Mutating a nanobody against a bacterial PemK/MazF family toxin

The starting design is a 126-residue nanobody that lays its CDR3 loop along a strand of a bacterial type II toxin-antitoxin system PemK/MazF family toxin. All structures here are computer models, so read every effect on binding as a prediction, not a measurement.

Target: MTNFNFGDVVLLPFPFTNQTNTKQRPAVIISSQIYNITRPDVVVMAITSKQKQDADPLTLKLKNWEIAGLLKQSCIKPVMATIEKNIIVKKLGHLPPEDLQPLEHLIQKVLGNAN

Starting nanobody: EVQLQASGGGLVQAGGSLRLSCAASGRTSDNEIRAWFRQAPGKEREFVTAISGSGGGASYTDSVKGRFTISRDNAKNTVYLEMNSLKPEDTAVYYCATFFFDLRGSTVFFTVKIYWGQGTQVTVSS

Numbering runs sequentially along each chain, not by an antibody scheme. In CDR3, V108 and F110 pair their backbones with target M80, while F99 and F101 rest on target F14. CDR2 hydrogen-bonds to target T22, and framework residues cover target M1, P13, I87 and V89. Mutations are always in the nanobody, and each step is compared with the current lead, initially this design.

The first step is F101->L, in CDR3, where the phenylalanine touches target F14 and Q19. Predicted affinity is essentially unchanged, and the lead stays. Leucine rests on target F16 instead, and nanobody A58 loses its hydrogen bond to target T22. One hydrophobic contact may roughly replace another.

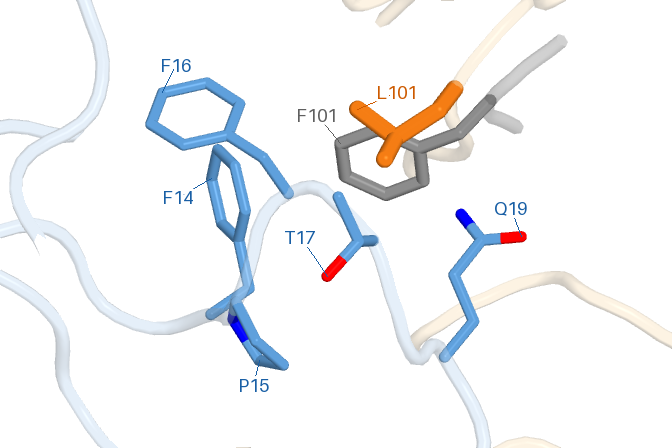
F101->L near target F14, F16 and Q19, with the old side chain gray, the new one orange and target residues blue. Here and below, any dashes link polar atoms that lie close in one sampled model; the text counts only contacts that most of the models share.

Next comes S52->R + F109->G. S52 in CDR2 grazes target T22, and F109 in CDR3 lies against target M80. Predicted affinity decreases, and no reliable pose emerges. Arginine could crowd the target loop, or glycine could cost packing and stiffen the strand less.

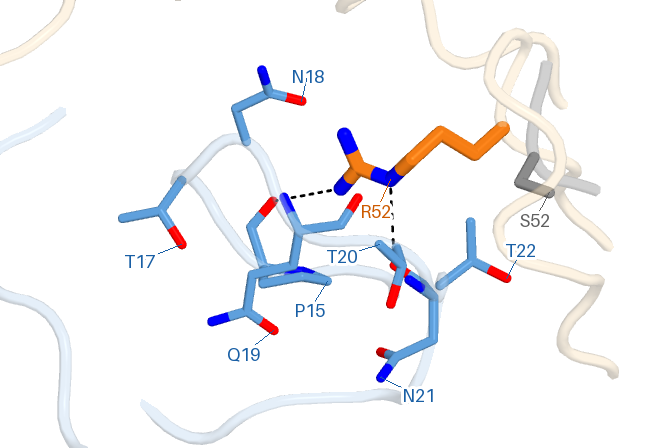
S52->R beside target residues T17 to T22.

In G53->N + V108->Y, the CDR2 glycine has no stable target contact, while the valine bonds to target M80 through its backbone. The result is a decrease in predicted affinity. The modeled placement is uncertain, though a bulky ring might disturb the strand pairing.

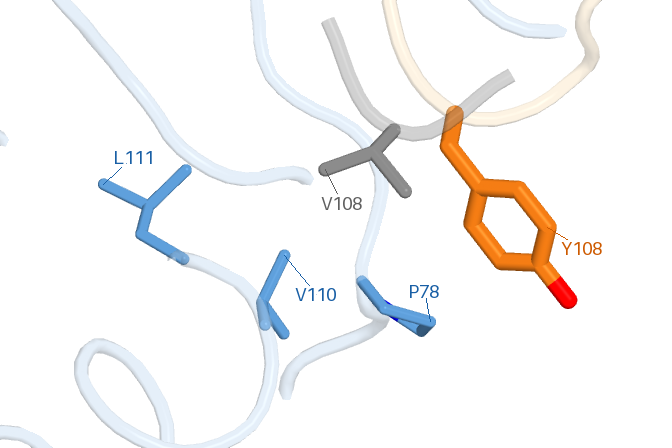
V108->Y with target P78, V110 and L111.

S52->V + A58->L changes two CDR2 residues at target T22: the serine brushes it, and the alanine's backbone hydrogen-bonds to it. Predicted affinity decreases. Without a dependable pose, crowding by the larger side chains is only a guess.

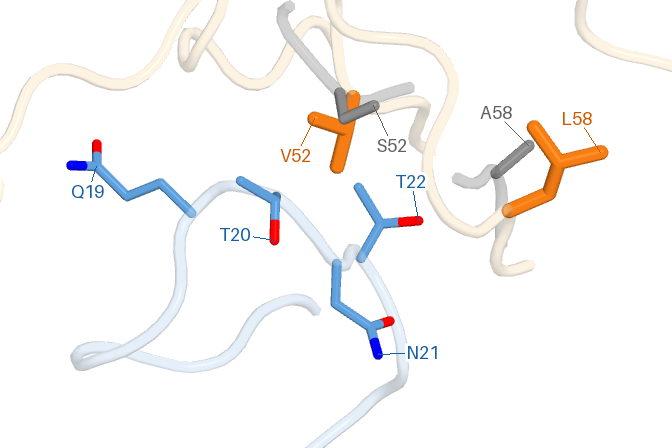
S52->V + A58->L beside target Q19, T20, N21 and T22.

F99->W replaces a CDR3 ring that sits on target F14. Predicted affinity increases, making this the current lead. Tryptophan keeps that contact and reaches target P13 and I87, so its larger ring probably fills the hydrophobic patch better. Elsewhere, nanobody I33 picks up target T20 and F101 picks up target F16, while A58 loses its hydrogen bond.

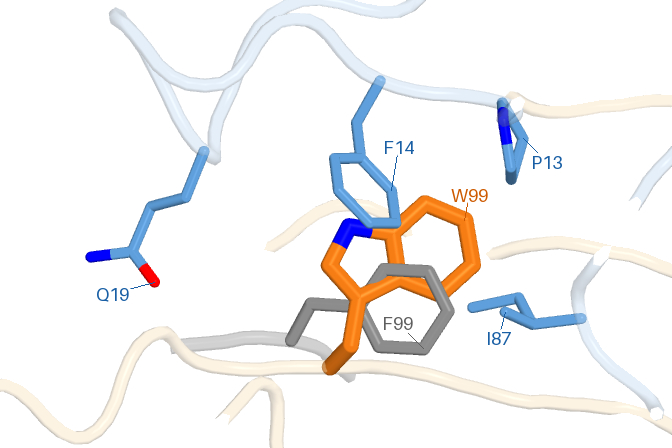
F99->W among target P13, F14, Q19 and I87.

The next step, F100->Y + T107->L, alters CDR3 residues that only skim target Q19 and V79, respectively. Against the tryptophan lead, predicted affinity decreases. Tyrosine still skims Q19 and leucine finds no lasting contact, which does little to explain the result.

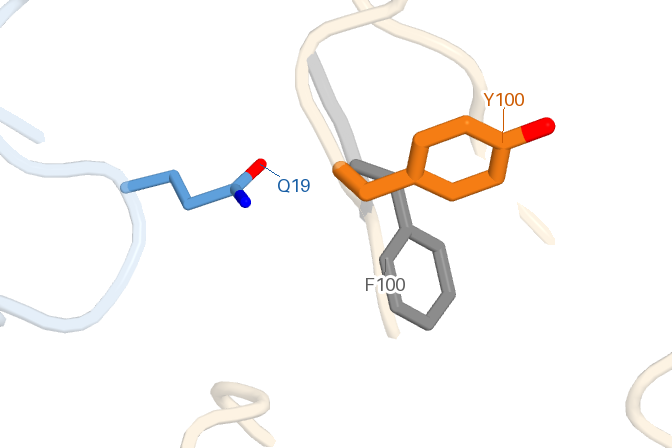
F100->Y near target Q19.

I33->V + V108->T trims a CDR1 isoleucine lying along target Q19 to T22 and adds a hydroxyl where the backbone pairs with target M80. With predicted affinity increasing, both mutations join the lead. Valine touches target T20 and T22, and threonine preserves the pairing. A smaller side chain may fit the loop better, or threonine may suit the strand edge; their effects cannot be separated.

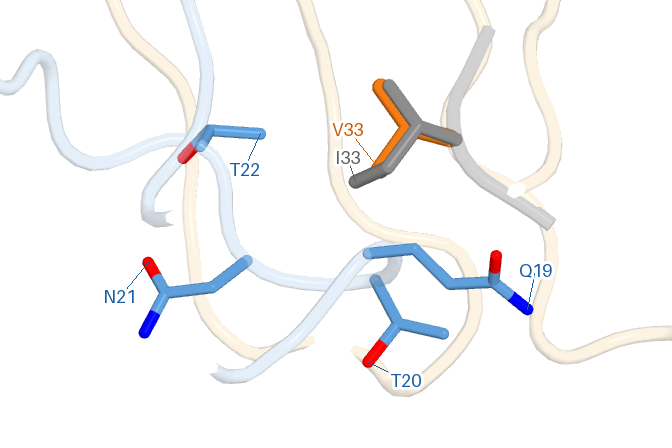
I33->V against target Q19, T20, N21 and T22.

S29->G changes a CDR1 residue with no regular target contact. Predicted affinity decreases sharply. Glycine makes no contact either, but nanobody V33 loses target T20, suggesting that a more flexible CDR1 positions its other residues less well.

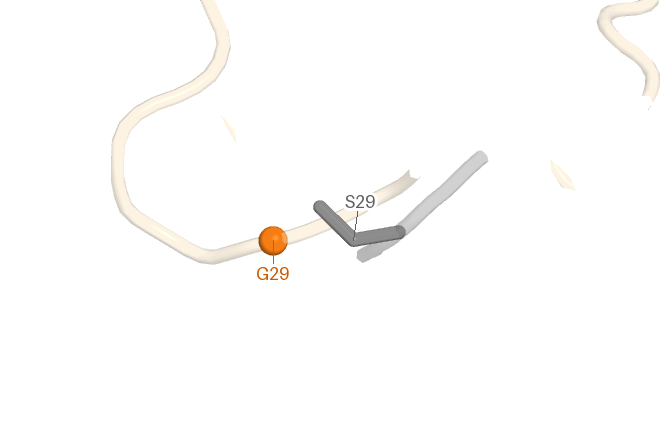
S29->G, with no target residue close enough to draw.

T108->L + T111->P acts on the paired stretch of CDR3, where T108 bonds to target M80 and T111 lightly touches target T82. A large decrease in predicted affinity follows, with no trustworthy pose. Proline lacks a backbone NH and fits strands poorly, and leucine lacks threonine's strand-favoring beta branch, so either could be responsible.

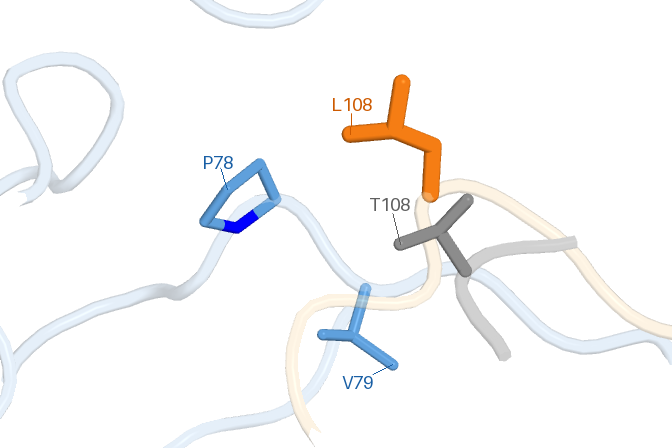
T108->L near target P78 and V79.

T108->D changes only the threonine that pairs with target M80. Predicted affinity decreases steeply, and the model finds no convincing pose. Aspartate is charged and a poor strand former, and either property could undermine the pairing.

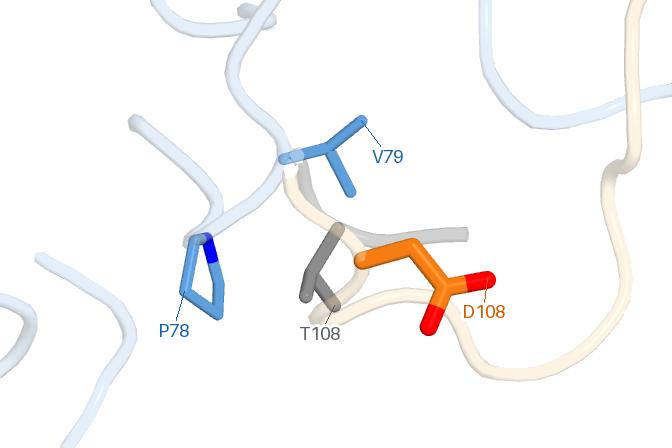
T108->D beside target P78 and V79.

In A58->S + F109->G, the alanine now hardly reaches target T22, while the phenylalanine covers target M80, V110 and L111. Here predicted affinity decreases greatly. Serine regains the backbone hydrogen bond to T22, but glycine is left just grazing M80. The lost hydrophobic packing likely outweighs the recovered bond.

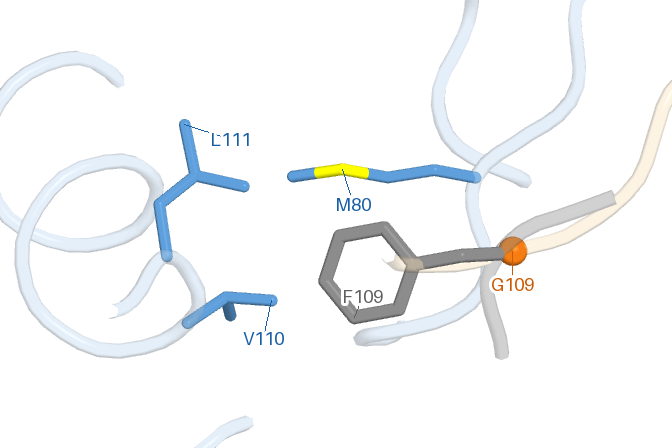
F109->G facing target M80, V110 and L111.

V33->I + F101->R starts from a valine on target T20 and T22 and a phenylalanine on target F14, F16 and Q19, its backbone also bonded to Q19. The pair brings a large decrease in predicted affinity. Isoleucine keeps only T22, and arginine just skirts target T17 and Q19. A charged chain probably substitutes poorly for a ring among aromatics, though the isoleucine may contribute.

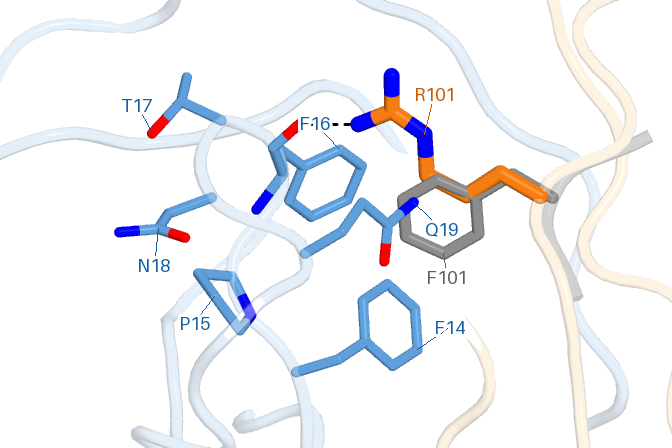
F101->R along target residues F14 to Q19.

E32->S + L103->R changes a CDR1 residue and a CDR3 residue, neither in sustained contact with the target. Predicted affinity increases, and the pair is carried forward. Serine remains out of contact, while arginine hydrogen-bonds to the backbone of target F16. That bond may help, as may the more positive overall charge, but neither mutation is tested alone.

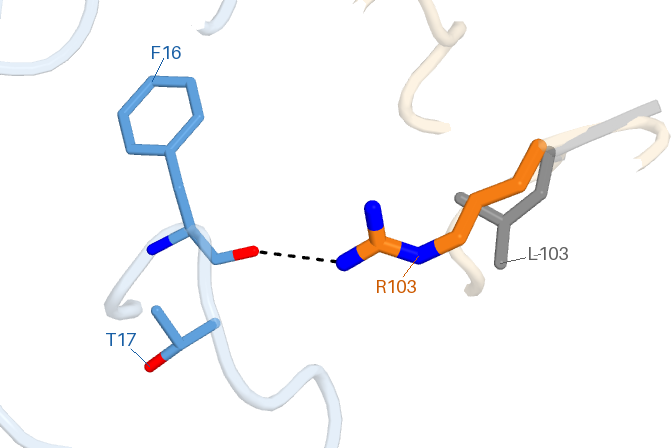
L103->R near target F16 and T17.

F101->W + T108->V replaces a ring now touching target F14, F16, N18 and Q19, along with the threonine paired with target M80. Predicted affinity decreases. Yet tryptophan adds target P15 and T17, both positions keep their backbone bonds, and nanobody S59 gains target Q24. The contacts do not explain the loss; ring strain or the missing hydroxyl might.

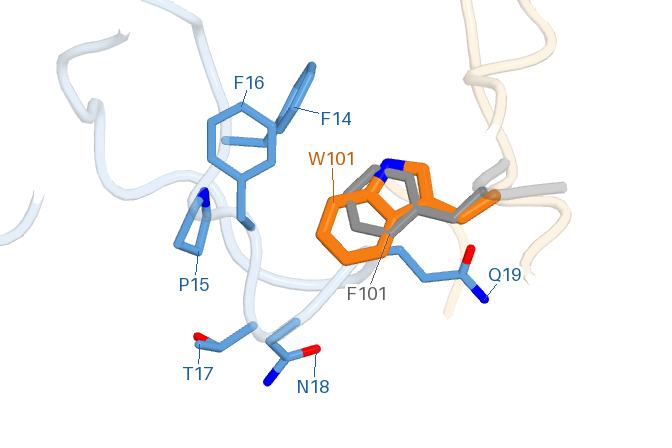
F101->W along target residues F14 to Q19.

V33->Q + F101->L changes the valine on target T20 and T22 and the same ring on the F14 to Q19 loop. Predicted affinity decreases markedly. Glutamine trades packing for a hydrogen bond to the target N21 backbone, and leucine touches only target F16. Nanobody R103 loses its hydrogen bond, while W116 gains target I87. Leucine was neutral in the starting design, so either glutamine is costly or the ring matters more in this lead.

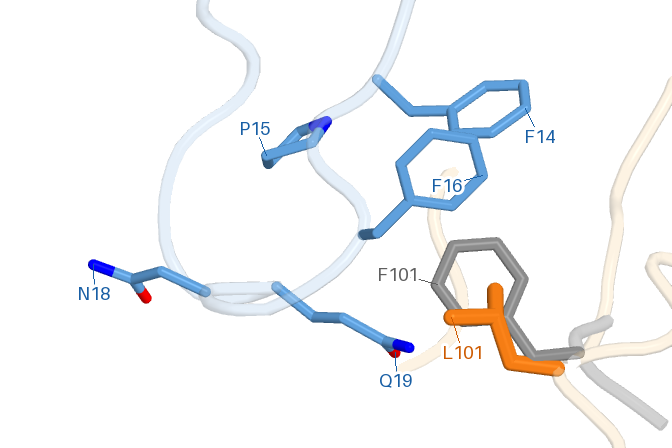
F101->L near target F14, F16, N18 and Q19.

The best design overall carries E32->S + I33->V + F99->W + L103->R + V108->T. Its modeled interface is confident, and its predicted affinity shows a large increase over the start.

Final nanobody: EVQLQASGGGLVQAGGSLRLSCAASGRTSDNSVRAWFRQAPGKEREFVTAISGSGGGASYTDSVKGRFTISRDNAKNTVYLEMNSLKPEDTAVYYCATWFFDRRGSTTFFTVKIYWGQGTQVTVSS

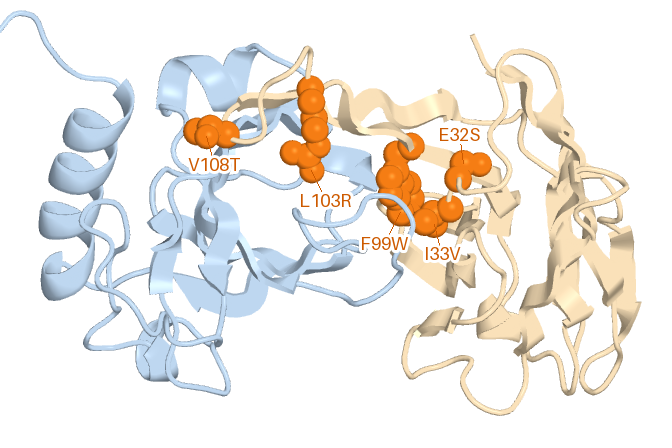
The final complex, with the target pale blue, the nanobody pale orange and side chains that differ from the start as orange spheres.

Against this toxin, the predictions favor a CDR3 whose backbone at 108, 110 and 112 pairs with target M80 and T82. Position 108 keeps that pairing with beta-branched threonine or valine. Hydrophobic side chains surround it: F109 on target M80, V110 and L111, F110 on target F16, V79 and A81, and V112 and I114 toward target I83 and I87. Framework F37, E44, F47 and W116 extend the interface.

On the target's P13 to T22 loop, the predictions favor tryptophan at nanobody position 99, the one gain traced to a single mutation, and phenylalanine at 101. Compact valine at 33 and a hydrogen-bonding arginine at 103 also belong to the best design, though each arrives with a partner.

They disfavor aspartate at 108 and glycine at 29, even though 29 lies outside the interface. On the weaker evidence of paired mutations, they also argue against glycine at 109, proline at 111, arginine at 101 and larger side chains at 52 and 108.